A nanobody against D,D-heptose 1,7-bisphosphate phosphatase

The starting design was a nanobody (VHH) modelled against one face of D,D-heptose 1,7-bisphosphate phosphatase from the Pseudomonas syringae group. All structures and outcomes described here were computed, and none was measured in an experiment.

Target sequence: MARHYSADLKGLWFVGDSKGDLQAALAVDAQPVLVLTGKGRKTMNGEVPTGTLIFDDLAAVAAELIHTSASLNN

Starting nanobody: QVQLVESGGGLVQAGDSLRVSCAGSGFTFSNSALGWFRQAPGKEREFVASISAFGRPVYADSVRGRFTISRDNAESMMYLQMNSLKPEDTAVYYCAASSRLSGASRSEEIYDYWGQGTQVTVSS

This is the structural model for those sequences.
């Protein structure tokens, strides 16, 4: 399961838990992001694309994005 | 050779402040989630604080509001500022880094690089 967080595909974090999700991110020139819930730990133990960002779960991804947004606005 | 080296530990009185530091080398410091853990005598090692590759901190409830984690990627340094220290904070403090994780994590097992630790002793 993957989700877009931006209207601009080039700035988009594409979040998933499987190799297929990460490959889909690359296919649309988005930033692949792996979460370790679901299939994510299995996916991490295999080969993942260079530059993939890895987080514990979707809540951690969301918290990171909120934190980055608040830092830029301050 | 990956290395994490802690420094700045010592003996202080309750209520004092102390800053411990961690120097990292041999890996891409700026891409790694980093953490502080501590182990008191006779206890299991426990999470203290973590900081994401992007600077977002996470804290254990017992230290929130008193401790501040930070990082300086240009100098490959991580810091833990410890204010309002209590005797219960007495422990060996360990610096940790993950070669894989970008986000802050409380989970000890995701950290694959560890320092040798620095002793912090808080007397009453």
């Amino acid at each position: 399961m993957a989700r877009h967080y931006s209207a601009d595909l080039k700035g988009l974090w594409f979040v998933g838990d499987s190799k297929g999700d990460l490959q889909a991110a690359l296919a649309v020139d988005a930033q692949p992001v792996l979460v370790l819930t679901g299939k994510g730990r299995k996916t991490m133990n295999g080969e993942v694309p260079t530059g993939t960002l890895i987080f514990d779960d979707l809540a951690a991804v969301a918290a990171e994005l909120i934190h980055t947004s608040a830092s830029l606005n301050n | 050779q990956v290395q994490l080296v802690e420094s700045g530990g010592g003996l202080v009185q309750a209520g004092d402040s102390l800053r411990v530091s961690c120097a990292g080398s041999g890996f891409t410091f700026s891409n790694s989630a980093l953490g502080w853990f501590r182990q008191a005598p006779g206890k299991e090692r426990e999470f203290v604080a973590s900081i994401s590759a992007f600077g977002r901190p996470v804290y254990a409830d017992s230290v929130r509001g008193r401790f501040t984690i930070s990082r300086d990627n240009a100098e490959s340094m991580m810091y833990l500022q410890m204010n309002s220290l209590k005797p219960e904070d007495t422990a060996v403090y360990y610096c940790a880094a993950s070669s894989r994780l970008s986000g802050a994590s409380r989970s000890e097992e995701i950290y694959d690089y560890w320092g040798q630790g620095t002793q912090v002793t808080v007397s009453s």

Residues are numbered sequentially along each chain, not by an antibody scheme. In CDR2, Ser52 hydrogen-bonded to the target's helical Glu64, Phe54 lay against target Trp13, Leu53, Phe55 and Glu64, and Arg56 formed a salt bridge with Glu64. CDR3 ran along a target strand, with Ser102 and Gly103 bonded to the backbone of its Ile54 and Leu101 resting on its Ile54 and Phe55. On either side, the binder's Arg100 and Ser105 reached target Met44 and Asp56, respectively. Each step mutated the best design so far, called the parent sequence, and was compared with it.

Step 1. G103A added a methyl group to the CDR3 glycine whose backbone bonded to that of target Ile54. The mutation was predicted to be severely damaging and was discarded. No reliable pose emerged, so the cause could only be inferred: this close approach may leave no room for a side chain, or may need a backbone conformation that only glycine adopts easily.

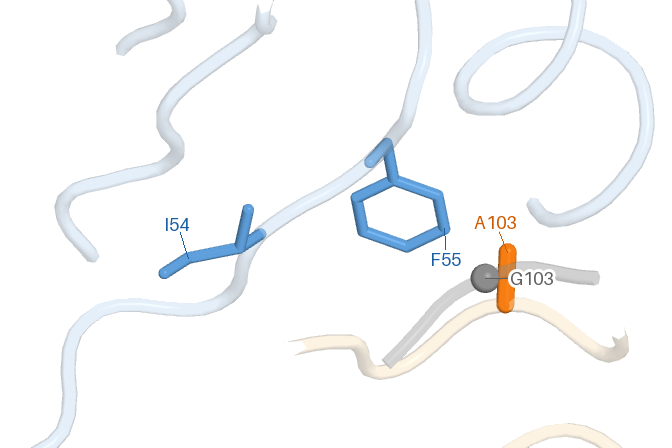
G103A beside target Ile54 and Phe55, with the old residue in gray, the new one in orange and target residues in blue. Dashes in these pictures mark polar contacts in a single prediction; the text goes by what most predictions agree on, which may be fewer bonds.

Step 2. S52D replaced the CDR2 serine that hydrogen-bonded to target Glu64. Predicted binding weakened sharply, and the parent sequence stood. The nanobody adopted a different pose, in which Asp52 only grazed target Gly51 and Leu53. Exchanging a hydrogen-bond donor for a negative charge beside a glutamate probably made the original arrangement unfavorable.

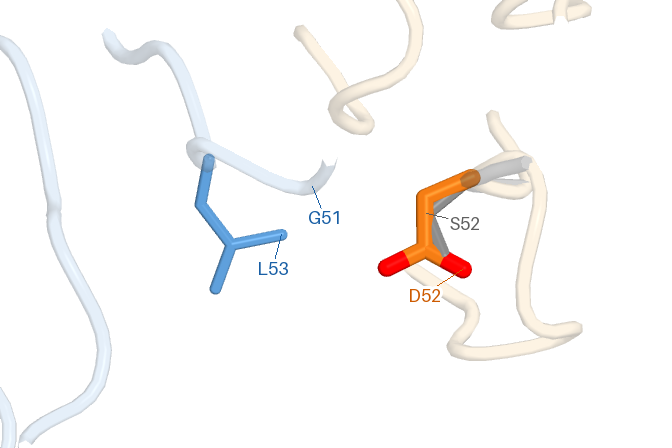
S52D near target Gly51 and Leu53, with the old binder superimposed on the new pose.

Step 3. F54L exchanged the binder's aromatic ring, which touched target Trp13, Leu53, Phe55 and Glu64, for a branched aliphatic group. This was predicted to weaken binding greatly and was not kept. Leu54 still met Trp13 and Glu64, and its backbone bonded to the latter, but it missed Leu53 and Phe55. Hydrophobicity alone apparently could not replace the reach and flat face of the ring.

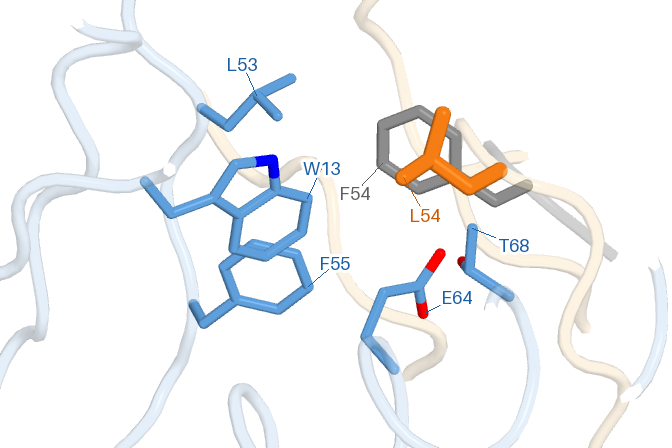
F54L among target Trp13, Leu53, Phe55, Glu64 and Thr68.

Step 4. G55H placed an imidazole on a CDR2 glycine that lightly brushed target Glu64 and His67. The change was predicted to be damaging and was dropped. His55 made only a glancing contact with target His67. The contacts explained little, although the loop may have depended on the flexibility of glycine.

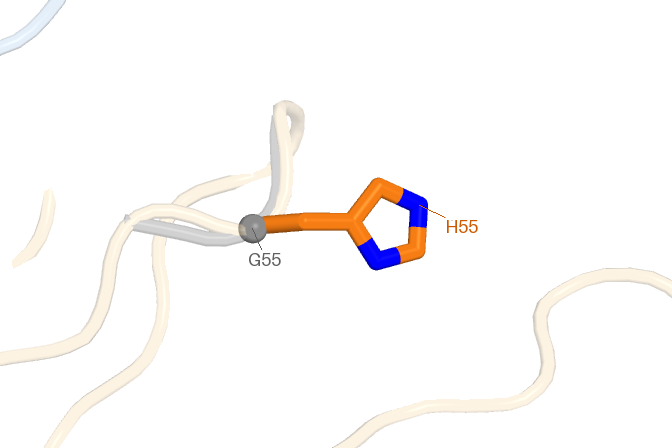
G55H, with no target residue near enough to be drawn.

Step 5. L101E put a carboxylate in place of the CDR3 leucine resting on target Ile54 and Phe55. A large loss of binding was predicted, so leucine stayed. Glu101 touched target Leu36 and Ile54 but left Phe55, and its charge lay close to target Asp56. The binder's Ser102 also lost its packing on target Leu53 and its side-chain bond to the Ile54 backbone. Repulsion within a largely nonpolar patch probably unsettled this stretch of the loop.

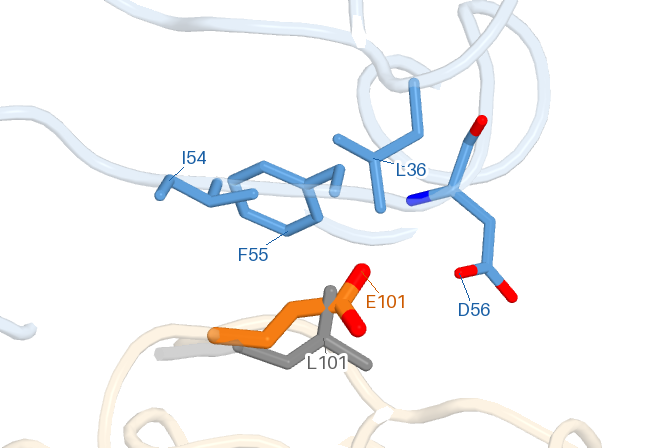
L101E with target Leu36, Ile54, Phe55 and Asp56.

Step 6. A104K introduced a long, positive side chain where a CDR3 alanine only skimmed target Asp56. It was predicted to be highly damaging and was set aside. The complex could not be modelled with confidence, leaving no evidence of a salt bridge to that aspartate. The loop may have needed a small residue here.

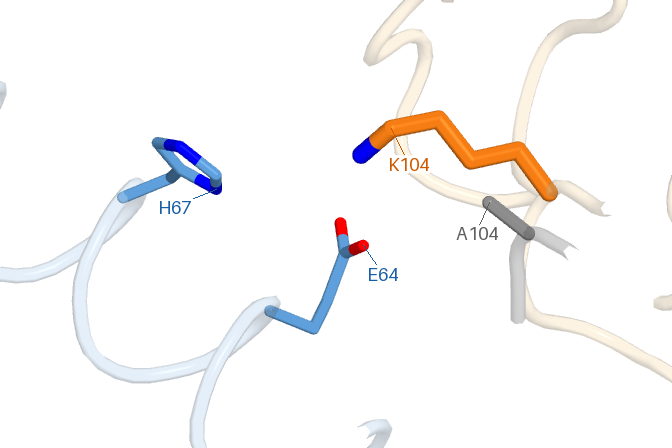
A104K with target Glu64 and His67.

Step 7. F54W enlarged the binder's ring that lay against target Trp13, Leu53, Phe55 and Glu64. Binding was predicted to weaken, though less than with leucine, and phenylalanine was retained. Trp54 kept the other contacts but lost target Trp13. An aromatic group seemed to suit the site, but the larger indole probably could not settle in the same way.

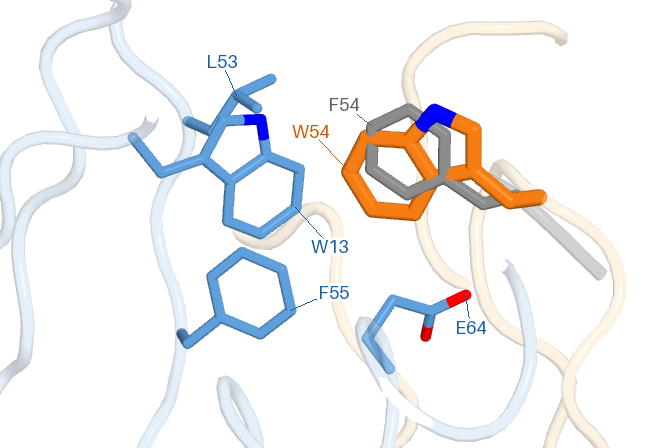
F54W against target Trp13, Leu53, Phe55 and Glu64.

Step 8. R100Y replaced the CDR3 arginine that lay on target Met44 and hydrogen-bonded to its backbone. The mutation was predicted to be damaging, and the parent sequence was unchanged. Tyr100 contacted target Met44 and Ile54 without that bond, while the binder's Ser102 lost its contact with target Leu53 and its side-chain bond to Ile54. The rigid ring may have gained its packing by displacing the loop from the strand.

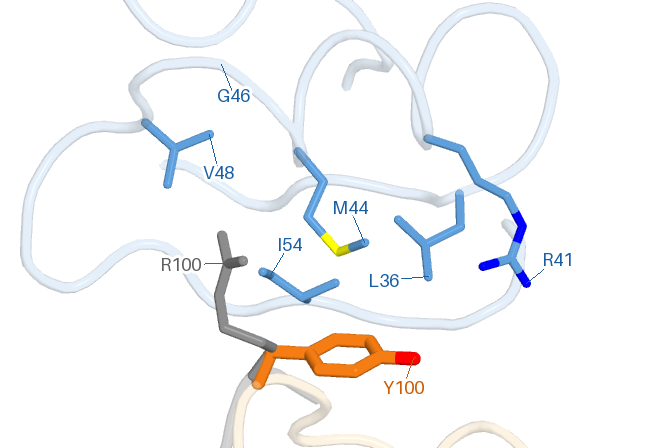
R100Y with target Leu36, Arg41, Met44, Gly46, Val48 and Ile54.

Step 9. F54V+R56Q altered both the CDR2 ring on target Trp13, Leu53, Phe55 and Glu64 and the arginine that lay along Ala63, Glu64 and His67, salt-bridged to Glu64. Together they were predicted to weaken binding severely, and neither was kept. The pose shifted: both new residues bonded to target His67, the salt bridge disappeared, and the binder's Leu101 slid from target Ile54 and Phe55 to Gly51 and Leu53. Losing the ring and the charge plausibly unmoored CDR2, but their shares could not be separated.

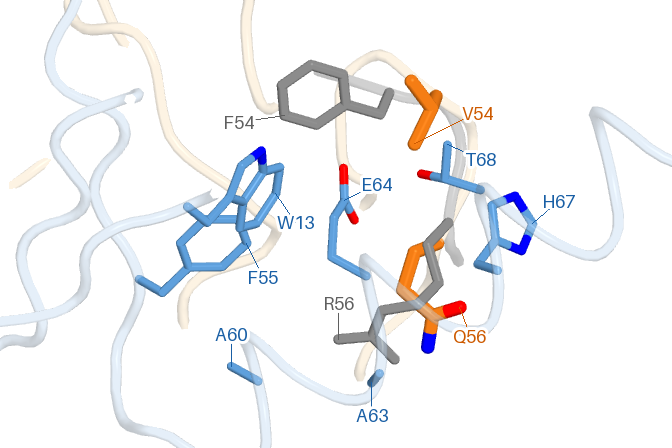
F54V+R56Q with target Trp13, Phe55, Ala60, Ala63, Glu64, His67 and Thr68.

Step 10. G103V put a branched side chain on the binder glycine that paired with the backbone of target Ile54. The predicted damage was large, and glycine remained. As with alanine, no trustworthy pose was found, which reinforced the inference that pairing with the strand required glycine here.

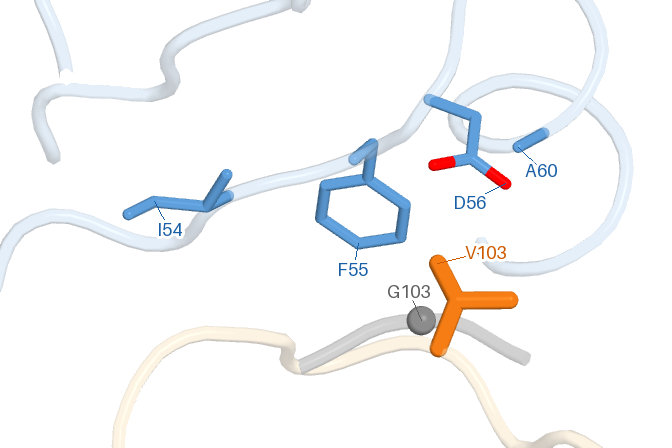
G103V near target Ile54, Phe55, Asp56 and Ala60.

Step 11. L101M gave a longer, unbranched side chain to the CDR3 position resting on target Ile54 and Phe55. It was predicted to strengthen binding and entered the parent sequence. Met101 kept those partners and extended to target Leu36 and Asp56, while the binder's Ser102 gained contact with Phe55. Flexible and uncharged, methionine probably covered the patch more fully without the repulsion that glutamate had brought.

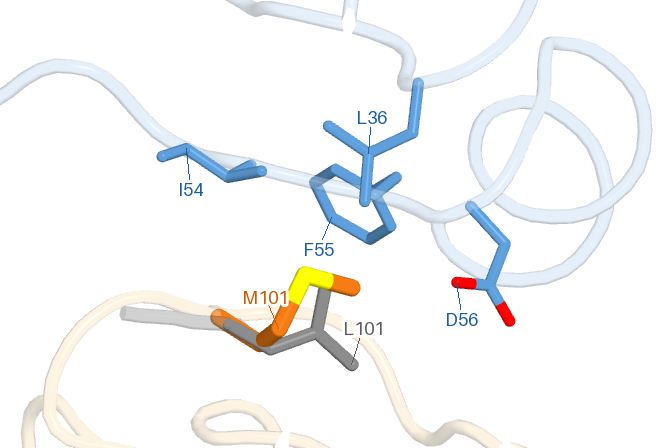
L101M with target Leu36, Ile54, Phe55 and Asp56.

Step 12. F54H substituted a smaller, polar ring for the binder's phenylalanine on target Trp13, Leu53, Phe55 and Glu64. Weaker binding was predicted, and the mutation was not adopted. His54 touched Trp13 and Glu64 and bonded to Glu64 through both side chain and backbone, but no longer reached Leu53 or Phe55. In this setting, the polar gains apparently did not repay the lost nonpolar contact.

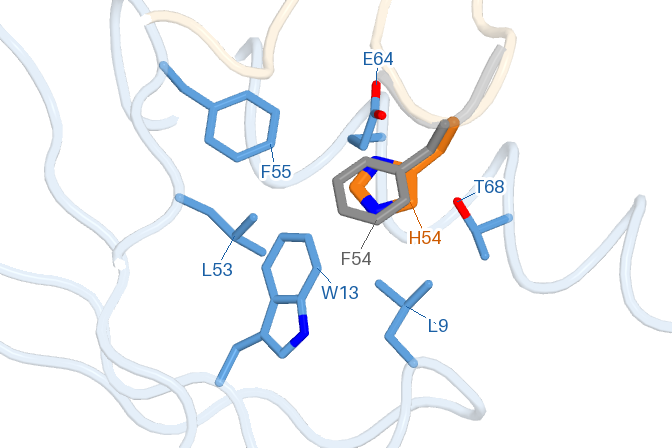
F54H among target Leu9, Trp13, Leu53, Phe55, Glu64 and Thr68.

Step 13. I110L moved the branch point of a CDR3 side chain that had no consistent contact with the target. The mutation was predicted to be advantageous and was carried forward with L101M. Leu110 reached target Leu36, although the binder's Arg100 gave up its bond to the backbone of target Met44. Extending the hydrophobic contact around Leu36 seemed to be worth more than that bond.

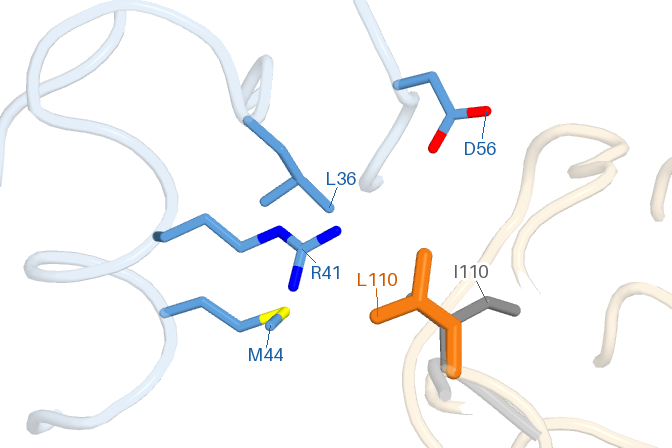
I110L with target Leu36, Arg41, Met44 and Asp56.

Step 14. S102W+L110P replaced the CDR3 serine that touched target Leu53 and Phe55 and bonded to Ile54, along with the leucine on target Leu36. The pair was predicted to be strongly damaging and was discarded. Trp102 retained Leu53 and the backbone pairing but lost Phe55 and the hydroxyl's bond to Ile54, and Pro110 made no lasting contact. The binder's Arg100 regained its bond to target Met44, evidently too little compensation. Either mutation, or both, could have been responsible.

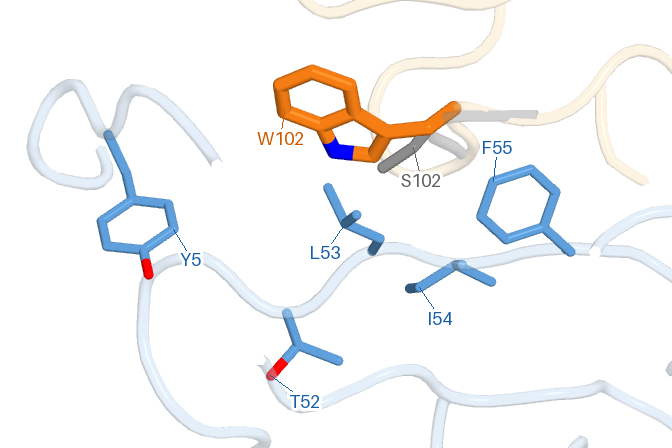
S102W with target Tyr5, Thr52, Leu53, Ile54 and Phe55.

Step 15. A53I+F54H enlarged a CDR2 alanine that had no steady target contact and again replaced the phenylalanine on target Trp13, Leu53, Phe55 and Glu64. The combination was predicted to strengthen binding, and both mutations joined the parent sequence. Ile53 only grazed target Leu53 and Glu64. His54 repeated its contacts from step 12, but now the backbones of binder His54, Gly55 and Arg56 also bonded to target His67, and Ser102 packed against target Ile54. Isoleucine may have seated the loop better against the helix. However, A53I was never tried alone, and Leu110 had arrived since step 12, so neither mutation could be credited separately.

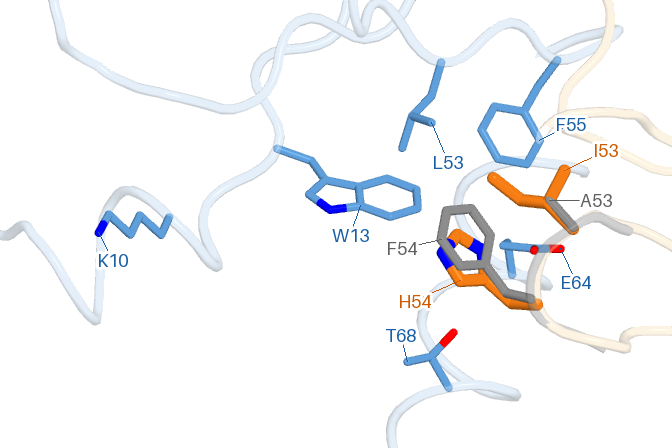
A53I+F54H with target Lys10, Trp13, Leu53, Phe55, Glu64 and Thr68.

Step 16. A104Y placed a phenol ring on the CDR3 alanine that brushed target Asp56. Binding was predicted to weaken markedly, so alanine stayed. Tyr104 still hardly met Asp56. Elsewhere in the binder, Arg100 recovered its bond to target Met44, but Gly55 lost its bond to target His67 and Leu110 left target Leu36. Taken with the lysine result, this suggested that bulk here disturbed the fit without adding useful contact.

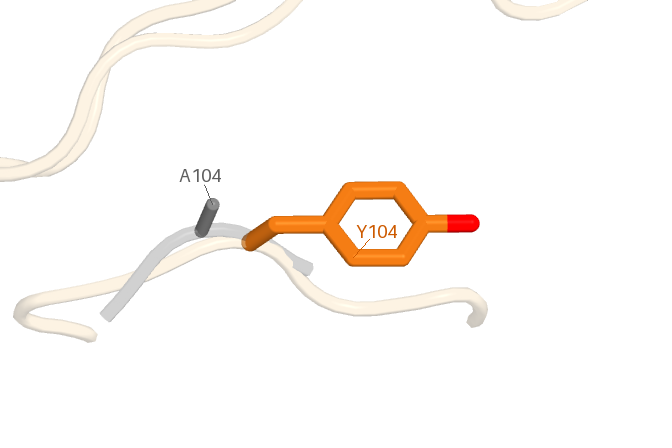
A104Y, with no target residue within drawing range.

Step 17. I53P+H54M changed the CDR2 isoleucine that skimmed target Leu53 and Glu64 and the histidine that touched target Trp13 and bonded to Glu64 and His67. The pair was predicted to be damaging and was not retained. Pro53 had no stable contact, and Met54 kept only a backbone bond to His67. The binder's Gly55 and Gly103 lost their bonds to target His67 and Ile54, respectively, despite new contacts from Arg100 and Leu110 to target Met44. Proline's constraint, the missing ring, or both may have loosened the interface.

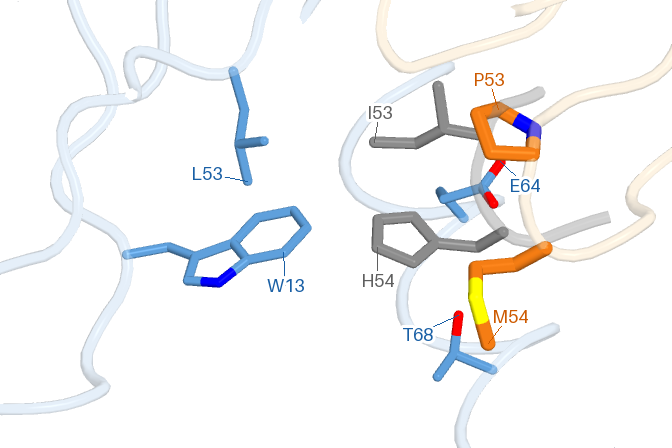
I53P+H54M with target Trp13, Leu53, Glu64 and Thr68.

The best design was the one from step 15, carrying A53I+F54H+L101M+I110L. It was predicted to bind far more strongly than the starting design. Its confidently modelled interface also included a salt bridge from binder Glu109 to target Arg41, against which Leu110 packed as well.

Final nanobody: QVQLVESGGGLVQAGDSLRVSCAGSGFTFSNSALGWFRQAPGKEREFVASISIHGRPVYADSVRGRFTISRDNAESMMYLQMNSLKPEDTAVYYCAASSRMSGASRSEELYDYWGQGTQVTVSS

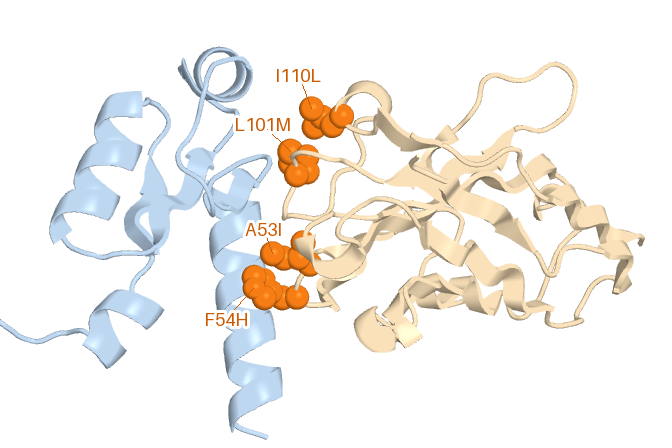
The whole final complex, with the target in pale blue, the binder in pale orange and the side chains that differ from the start as orange spheres.

Along the target strand from Leu53 to Phe55, the predictions favored a closely fitted CDR3, with Ser102 offering its backbone and hydroxyl to target Ile54, glycine at binder position 103 and a small residue at 104. Around target Leu36 they favored uncharged, hydrophobic side chains, namely Met101 and Leu110. Polar binder residues bordered this patch, with Ser105 at target Asp56 and Glu109 at target Arg41. Arginine was preferred to tyrosine at binder position 100, although its bond to target Met44 appeared dispensable.

At the helix bearing target Glu64 and His67, the predictions favored a hydrogen-bond donor at binder position 52, glycine at 55, the salt-bridging Arg56, and a modestly sized ring at 54 against target Trp13. That ring was phenylalanine at first, and histidine was preferred only in the design that also held Ile53 and Leu110. The predictions argued against negative charges facing target Glu64 or Asp56, an aliphatic or oversized side chain at binder position 54, and added bulk at binder positions 55, 103 and 104.